# Reading a Designed Interface: A Minibinder on an Mrr Domain Protein

The surface covered here is a mostly nonpolar patch on the restriction endonuclease type IV Mrr domain-containing protein from Bradyrhizobium. A loop carrying a proline, a phenylalanine and a leucine stands at its center, and helices around it add more greasy side chains and a few charged ones. The binder is a 64-residue minibinder. Nothing below was measured at the bench: the structures and the outcomes alike are computed.

Target sequence: MITSTTPSSWQDLQQQSARILAECGFAVEVEKKVKLVRGHAEIDVYAEETLKGRKYVILCECKHWKAAVPQTVVHSFRSVMADVGAHKGYIISSSGFQSGSRDAAQMTNVELVTWDQFQDAFQASWLENCFTLVMTAKLDPLMSYSEPFLPQWFPSLPETDQQEFISLKETHDPLGWFAMSLSSYSRQLRNDYPSLPLKDIPDPTGKFNGLPADIMNAVGYRDLLDACLQHGELAITKFREIRDRNNQTGGE

Starting binder sequence: MKELTKEEEEELKEWVKFFVKLRLGDFDDDELEDNIAYRGVLYKAFVKRHKERGGELEVELERL

Modelled complex:
Amino acid sequence: MITSTTPSSWQDLQQQSARILAECGFAVEVEKKVKLVRGHAEIDVYAEETLKGRKYVILCECKHWKAAVPQTVVHSFRSVMADVGAHKGYIISSSGFQSGSRDAAQMTNVELVTWDQFQDAFQASWLENCFTLVMTAKLDPLMSYSEPFLPQWFPSLPETDQQEFISLKETHDPLGWFAMSLSSYSRQLRNDYPSLPLKDIPDPTGKFNGLPADIMNAVGYRDLLDACLQHGELAITKFREIRDRNNQTGGE
Amino acid sequence: MKELTKEEEEELKEWVKFFVKLRLGDFDDDELEDNIAYRGVLYKAFVKRHKERGGELEVELERL
Repeated sequence: MITSTTPSSWQDLQQQSARILAECGFAVEVEKKVKLVRGHAEIDVYAEETLKGRKYVILCECKHWKAAVPQTVVHSFRSVMADVGAHKGYIISSSGFQSGSRDAAQMTNVELVTWDQFQDAFQASWLENCFTLVMTAKLDPLMSYSEPFLPQWFPSLPETDQQEFISLKETHDPLGWFAMSLSSYSRQLRNDYPSLPLKDIPDPTGKFNGLPADIMNAVGYRDLLDACLQHGELAITKFREIRDRNNQTGGE
Repeated sequence: MKELTKEEEEELKEWVKFFVKLRLGDFDDDELEDNIAYRGVLYKAFVKRHKERGGELEVELERL
């Protein structure tokens, strides 16, 4: 799953759905007013992307109801899809769909999904276009500090600062190695992202040894990313404090 | 005093080879000497590239 949080309202469902699509690289508008053949409609989430000159349009209808979504909602949404010329539609329900709704969507470009199913549909794209890119961009300095090779300025540090630097590496290198394994630098080597939470994965070689508990316990990939960024940005600050108090410039 | 296990030392040698290969576009010499740290232990690494063996890398470590 992308996030372990369940949307708390219709507005939250709409905002979280729009956020996932935007993070996947779509241009997204919420509550977009469109002119139809037979009047006007307001689209909960409108998303478009252009790949190799081809425009691809997604519409989402967000239903945060206690009751299962009836087929009248599906028929209305199909009509809007046709008038807009959209390529794919999602009706996202917090409580599910009546059997007539599934019949109405069968063999169409409309998918009836729960929040969890919506996340599953975009997880691969979200991991590639958000998780990996943000991890790489934000934690690149940490990954550099986690290399065995020391900065060129390390030998010029006072002995106490050298000891502090090595202690920081021992503490934070496991996160740097983990971040590198999930970064753009390792993309061609990675078949899949690890299952979550990491604490439940058999780890006979100890590749997760030394990772903080909130990283090990994360149940959604956004939760994992946020925890990695929190720990990693703090670690980068600590390494840079050693560099900066010794008037060093360049290289990490 | 902290020492690497034999397995940890072999891991370190593989990491050194990995990063030297990553830098080969900026590295024209057949030999590299540099300070490294792994699991709290400092080494001087000596890396030799054997062009006659298809560019095989040999790593020797001297504890500091």

On the target, the central loop runs through Glu147, Pro148, Phe149 and Leu150. Nearby helices supply Phe154, Ile166, Trp177 and Met180, along with the charged Lys169 and Glu170.

The binder meets this patch with its first helix and first strand. Its Val16, Phe19, Val20, Leu32, Asp34 and Ile36 all touch target Phe149, and the backbone of binder Ala37 hydrogen-bonds to the backbone of target Pro148. At the edges, binder Lys2 pairs with target Glu170 and binder Arg23 with target Glu147. Each candidate below changes one or two binder residues in the best design so far.

## Isoleucine in place of Ala37, tryptophan in place of Tyr38

This candidate places isoleucine in place of Ala37 and tryptophan in place of Tyr38, neighbors on the first strand. The calculation disfavors the pair strongly, and the starting design stays the best so far. Ala37 touches target Leu150 and Lys169; Ile37 keeps both, adds Ile166 and retains the backbone hydrogen bond. Trp38 still rests on target Trp177. Elsewhere, however, the Lys2 salt bridge and the contacts of Leu12 and Leu42 disappear. Added bulk may disturb the fit, but the two substitutions cannot be separated.

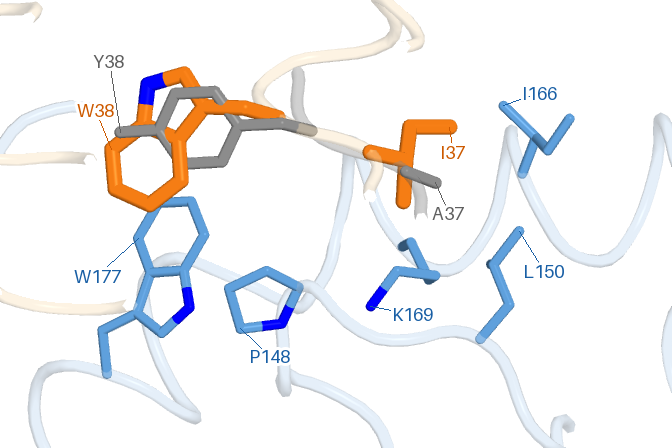
Isoleucine in place of Ala37 and tryptophan in place of Tyr38, near target Pro148, Leu150, Ile166, Lys169 and Trp177; old side chains are gray, new ones orange and target residues blue. Here and below, any dashes link polar atoms that lie close in one sampled model; the text counts only contacts that most of the models share.

## Arginine in place of Lys2

Here arginine stands in place of Lys2, in the loop before the first helix. A predicted loss follows, and the substitution is not kept. Lys2 forms a salt bridge with target Glu170, and Arg2 forms one too. Both residues are positively charged, so the contacts do not explain the result.

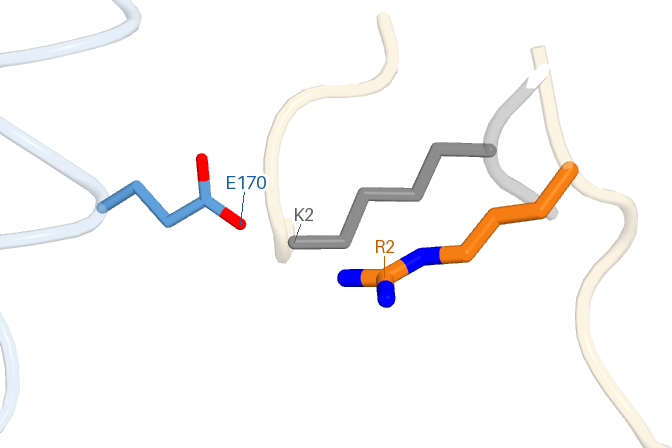
Arginine in place of Lys2, beside target Glu170.

## Asparagine in place of Asp34

The next candidate has asparagine in place of Asp34, on the first strand. Predicted affinity falls, so Asp34 remains. Both side chains lie against target Phe149, and Asn34 also hydrogen-bonds to target Gln152 and to the backbone of Leu150. Meanwhile, binder Phe19 loses its contact with target Met180. Asparagine removes the charge but is still polar, which probably suits an aromatic neighbor poorly; the new hydrogen bonds do not appear to compensate.

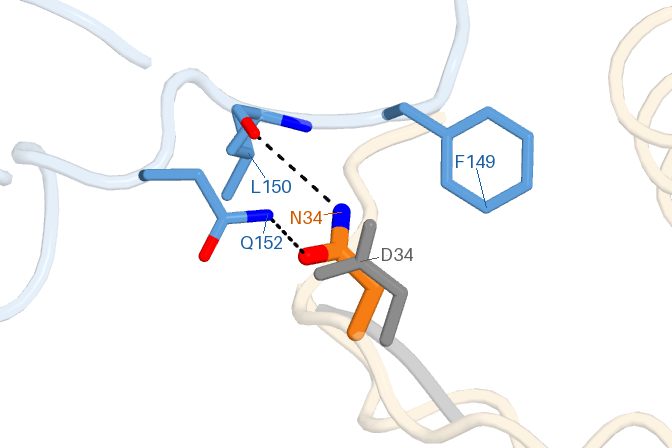
Asparagine in place of Asp34, with target Phe149, Leu150 and Gln152.

## Valine in place of Arg23, tyrosine in place of Asp34

Two substitutions come together: valine in place of Arg23, in the loop after the first helix, and tyrosine in place of Asp34. The pair is predicted to be very harmful and is dropped. Arg23 holds a salt bridge with target Glu147, whereas Val23 has no lasting contact with the target. Tyr34 stays against target Phe149. Trp15 gains Pro148, but Phe19 loses both Pro148 and Met180, and Leu32 loses Phe149. An uncharged valine cannot pair with Glu147, a likely part of the cost, though the share due to tyrosine is unknown.

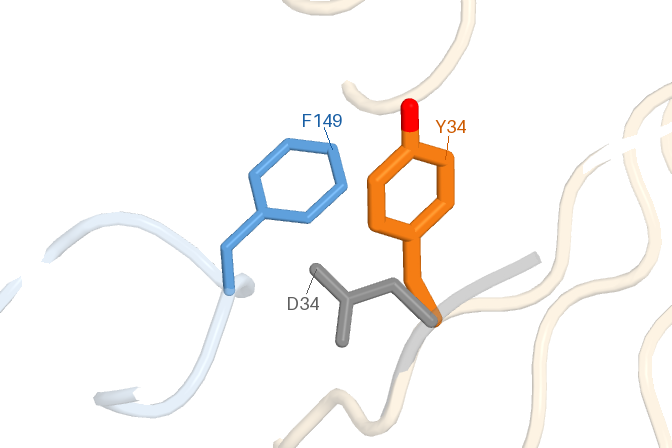
Tyrosine in place of Asp34, facing target Phe149.

## Tyrosine in place of Leu32

Tyrosine now takes the place of Leu32, at the start of the first strand. The result is a predicted loss, and leucine is retained. Either side chain reaches target Phe149, so the contact itself survives. Tyrosine is larger and carries a polar hydroxyl, and this position may accommodate it less easily.

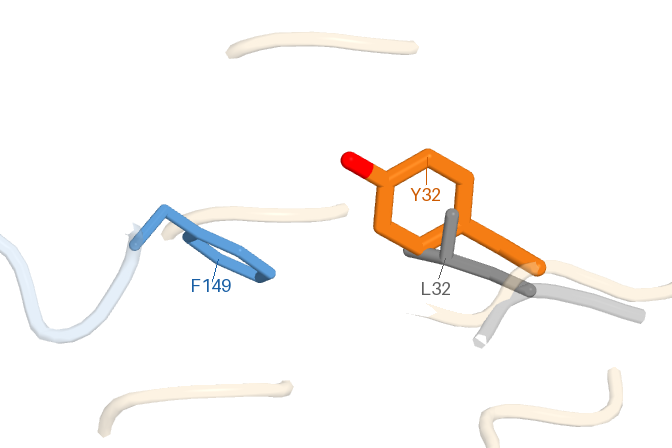
Tyrosine in place of Leu32, near target Phe149.

## Tryptophan in place of Ile36

This candidate carries tryptophan in place of Ile36, in the middle of the first strand. Predicted affinity drops sharply, and the best design so far is unchanged. Ile36 sits on target Pro148 and Phe149; the model cannot place Trp36 reliably. The likeliest reason is size: tryptophan is much bulkier than the isoleucine that fits here.

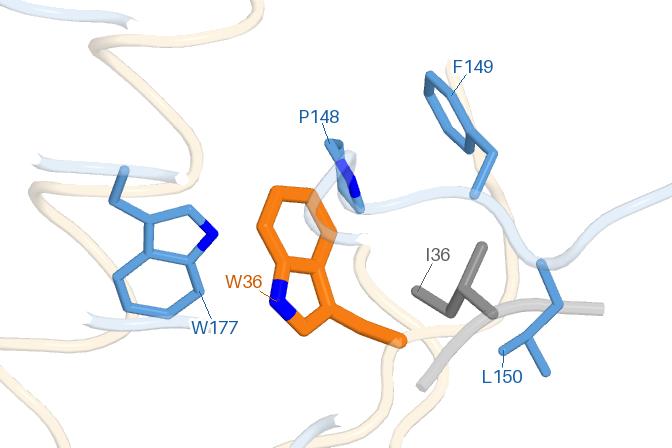
Tryptophan in place of Ile36, around target Pro148, Phe149, Leu150 and Trp177.

## Lysine in place of Arg23, methionine in place of Leu32

Lysine in place of Arg23 is combined with methionine in place of Leu32. Together they are predicted to be neutral, and neither is carried forward. Lys23 preserves the salt bridge with target Glu147, and Met32 preserves the contact with target Phe149. Positive charge at one position and a nonpolar side chain at the other are both conserved, which plausibly accounts for the small effect.

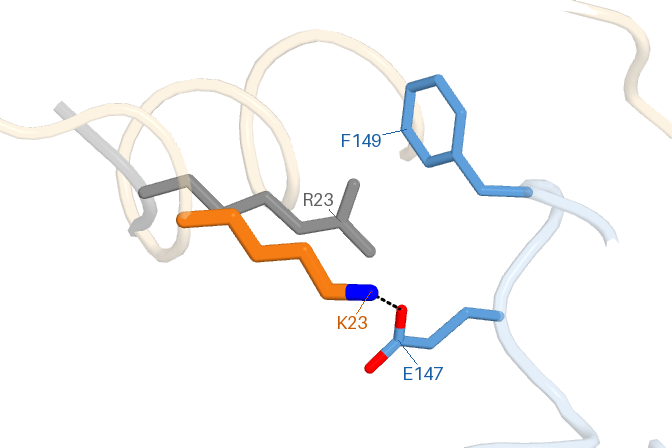
Lysine in place of Arg23, with target Glu147 and Phe149.

## Arginine in place of Asn35

At the next strand position, arginine goes in place of Asn35. The calculation disfavors it, and asparagine stays. Asn35 only grazes target Pro148, Phe149 and Leu150. Arg35 extends that light touch to Phe154 and Gln162, while neighboring Ala37 loses Leu150. Perhaps the longer, charged side chain finds no contact firm enough to repay its presence.

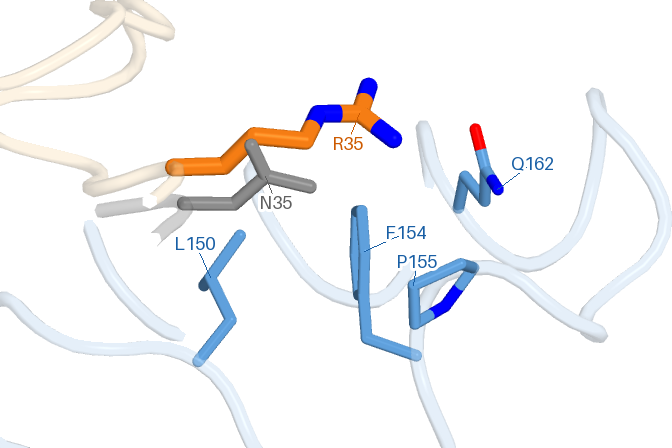
Arginine in place of Asn35, near target Leu150, Phe154, Pro155 and Gln162.

## Lysine in place of Arg39

In this candidate, lysine sits in place of Arg39, in the loop after the first strand. The substitution is predicted to be harmless but brings no gain, so arginine remains. Both side chains lie against target Trp177. They share a positive charge and a long, flexible shape, which fits the near-equal prediction.

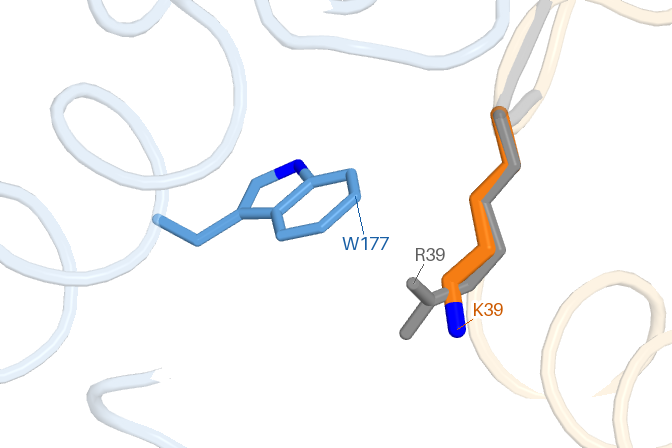
Lysine in place of Arg39, against target Trp177.

## Serine in place of Leu32, isoleucine in place of Leu42

Serine replaces Leu32 and isoleucine replaces Leu42, on the second strand. A large predicted loss results, and both are discarded. Leu32 touches target Phe149, but Ser32 makes no stable contact. Ile42 keeps target Ile166 and adds Phe154. The Lys2 salt bridge and the Leu12 contact with Pro148 also vanish. Small, polar serine offers little to an aromatic ring, a probable contributor, but the pair leaves isoleucine's own effect unresolved.

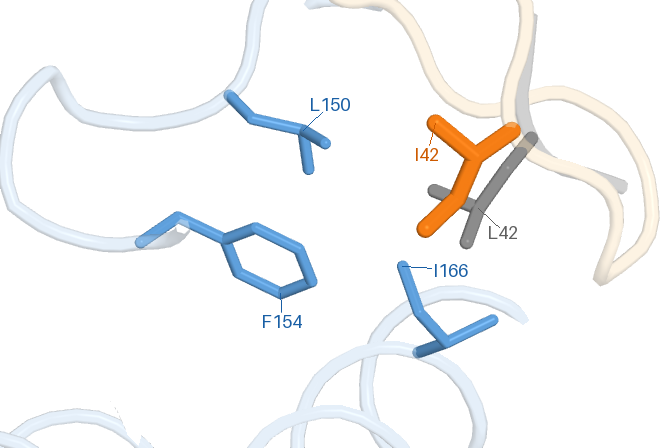
Isoleucine in place of Leu42, near target Leu150, Phe154 and Ile166.

## Valine in place of Leu12

The first helix is the site of the next substitution, valine in place of Leu12. It is predicted to be harmful, and leucine is kept. Leu12 rests on target Pro148, a contact the shorter Val12 does not hold. That loss is a tempting explanation, but one to test against other residues at this position.

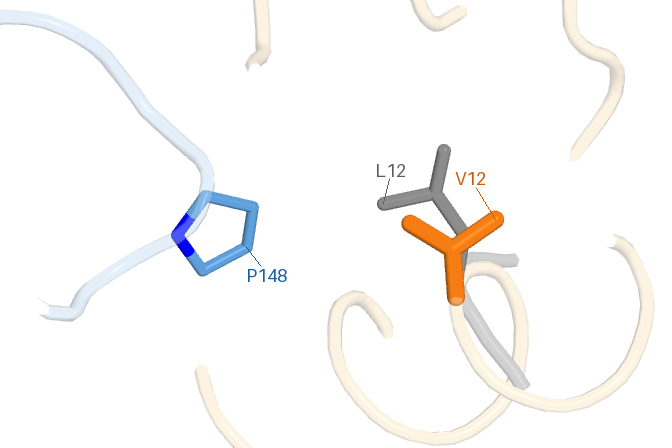
Valine in place of Leu12, beside target Pro148.

## Serine in place of Leu12

The same position now receives serine in place of Leu12. Predicted affinity is essentially unchanged, and the best design so far still has leucine. Ser12 also fails to hold target Pro148, and binder Ala37 loses Leu150 as well. Since valine gives up the same Pro148 contact at a predicted cost, that contact cannot account for both results.

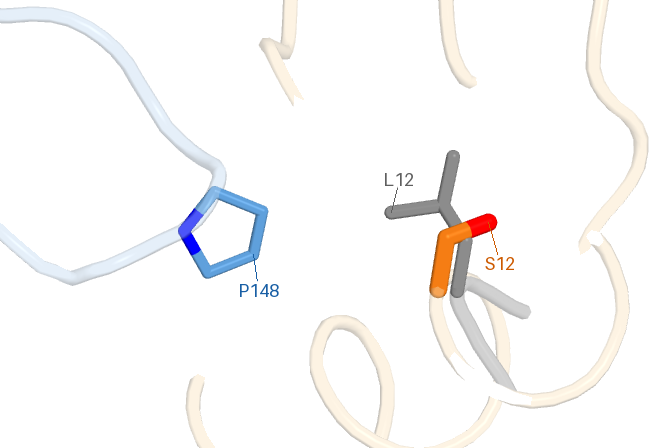
Serine in place of Leu12, beside target Pro148.

## Leucine in place of Asp34

Position 34 returns with leucine in place of Asp34. This is a predicted gain, and the candidate becomes the best design so far. Leu34 covers target Phe149, as Asp34 did. Trp15 now reaches target Leu189, and Phe18 reaches Gln188 and Leu189, while Leu32 loses Phe149 and Tyr38 loses Trp177. A nonpolar side chain probably suits the phenylalanine better than a charged one, in keeping with the poorer prediction for polar asparagine.

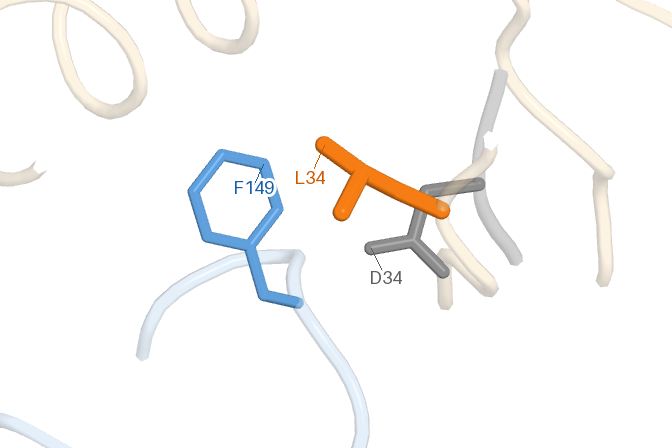
Leucine in place of Asp34, against target Phe149.

## Isoleucine in place of Val20, arginine in place of Leu42

Building on Leu34, this candidate has isoleucine in place of Val20, on the first helix, and arginine in place of Leu42. The calculation favors the pair, and both substitutions are carried forward. Ile20 keeps Val20's contact with target Phe149. Arg42 keeps target Ile166 and adds Phe154. Slightly more nonpolar bulk at 20 and a longer side chain at 42 could each help, but nothing here divides the credit.

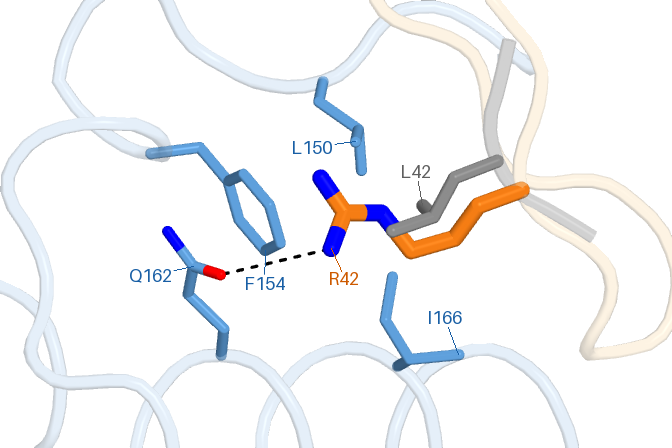
Arginine in place of Leu42, near target Leu150, Phe154, Gln162 and Ile166.

## Valine in place of Ile36

Position 36 is revisited with valine in place of Ile36. The predicted change is negligible, so isoleucine stays in the best design so far. Val36 still meets target Pro148 and Phe149, although neighboring Ala37 loses Lys169. Valine is nonpolar and close to isoleucine in size, which may be why it is tolerated where tryptophan is not.

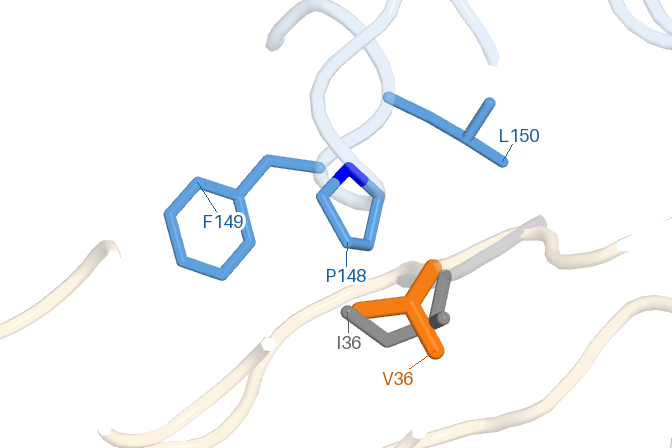
Valine in place of Ile36, near target Pro148, Phe149 and Leu150.

## The final design

The overall best is the design with Leu34, Ile20 and Arg42, and its predicted gain over the starting design is large.

Final binder sequence: MKELTKEEEEELKEWVKFFIKLRLGDFDDDELELNIAYRGVRYKAFVKRHKERGGELEVELERL

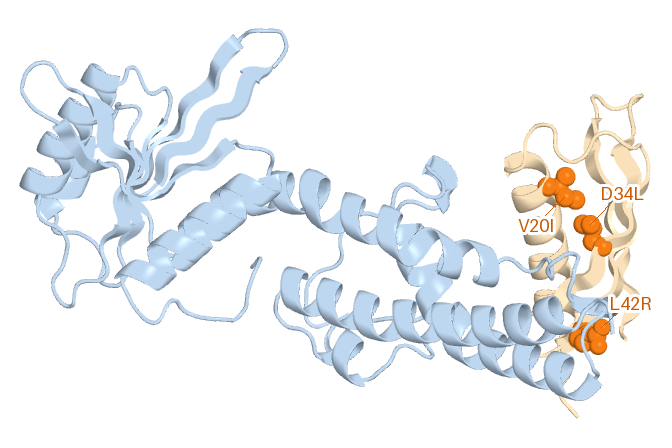
The whole final complex, target pale blue and binder pale orange, with side chains that differ from the start as orange spheres.

## What this target wants from a binder

The predictions favor a nonpolar surface around target Phe149. Binder positions 16, 20, 34 and 36 supply it with aliphatic side chains, and Phe19 adds an aromatic one. At 34, leucine is favored over aspartate and asparagine; tyrosine was seen only alongside the loss of Arg23. At 36, isoleucine or valine suits the site, and tryptophan is best avoided. At 32, leucine is the safe choice: methionine looks tolerable in a pair, tyrosine is disfavored, and serine is doubtful.

At the edges, a positive charge at 23 can face target Glu147, and lysine at 2 is preferred over arginine opposite Glu170, for reasons the contacts do not show. Position 39 accepts either lysine or arginine. Asparagine is favored over arginine at 35, where the final model also shows a backbone hydrogen bond to target Leu150.

Some advice stays tentative. Small Ala37 is a sensible default, since isoleucine was tried only with Trp38. Arginine at 42 and isoleucine at 20 are favored as a pair. Position 12 gives no simple rule, as serine is tolerated and valine is not. The broader lesson is that keeping a contact, or even adding one, does not guarantee a better prediction; the size, charge and polarity of the side chain matter too.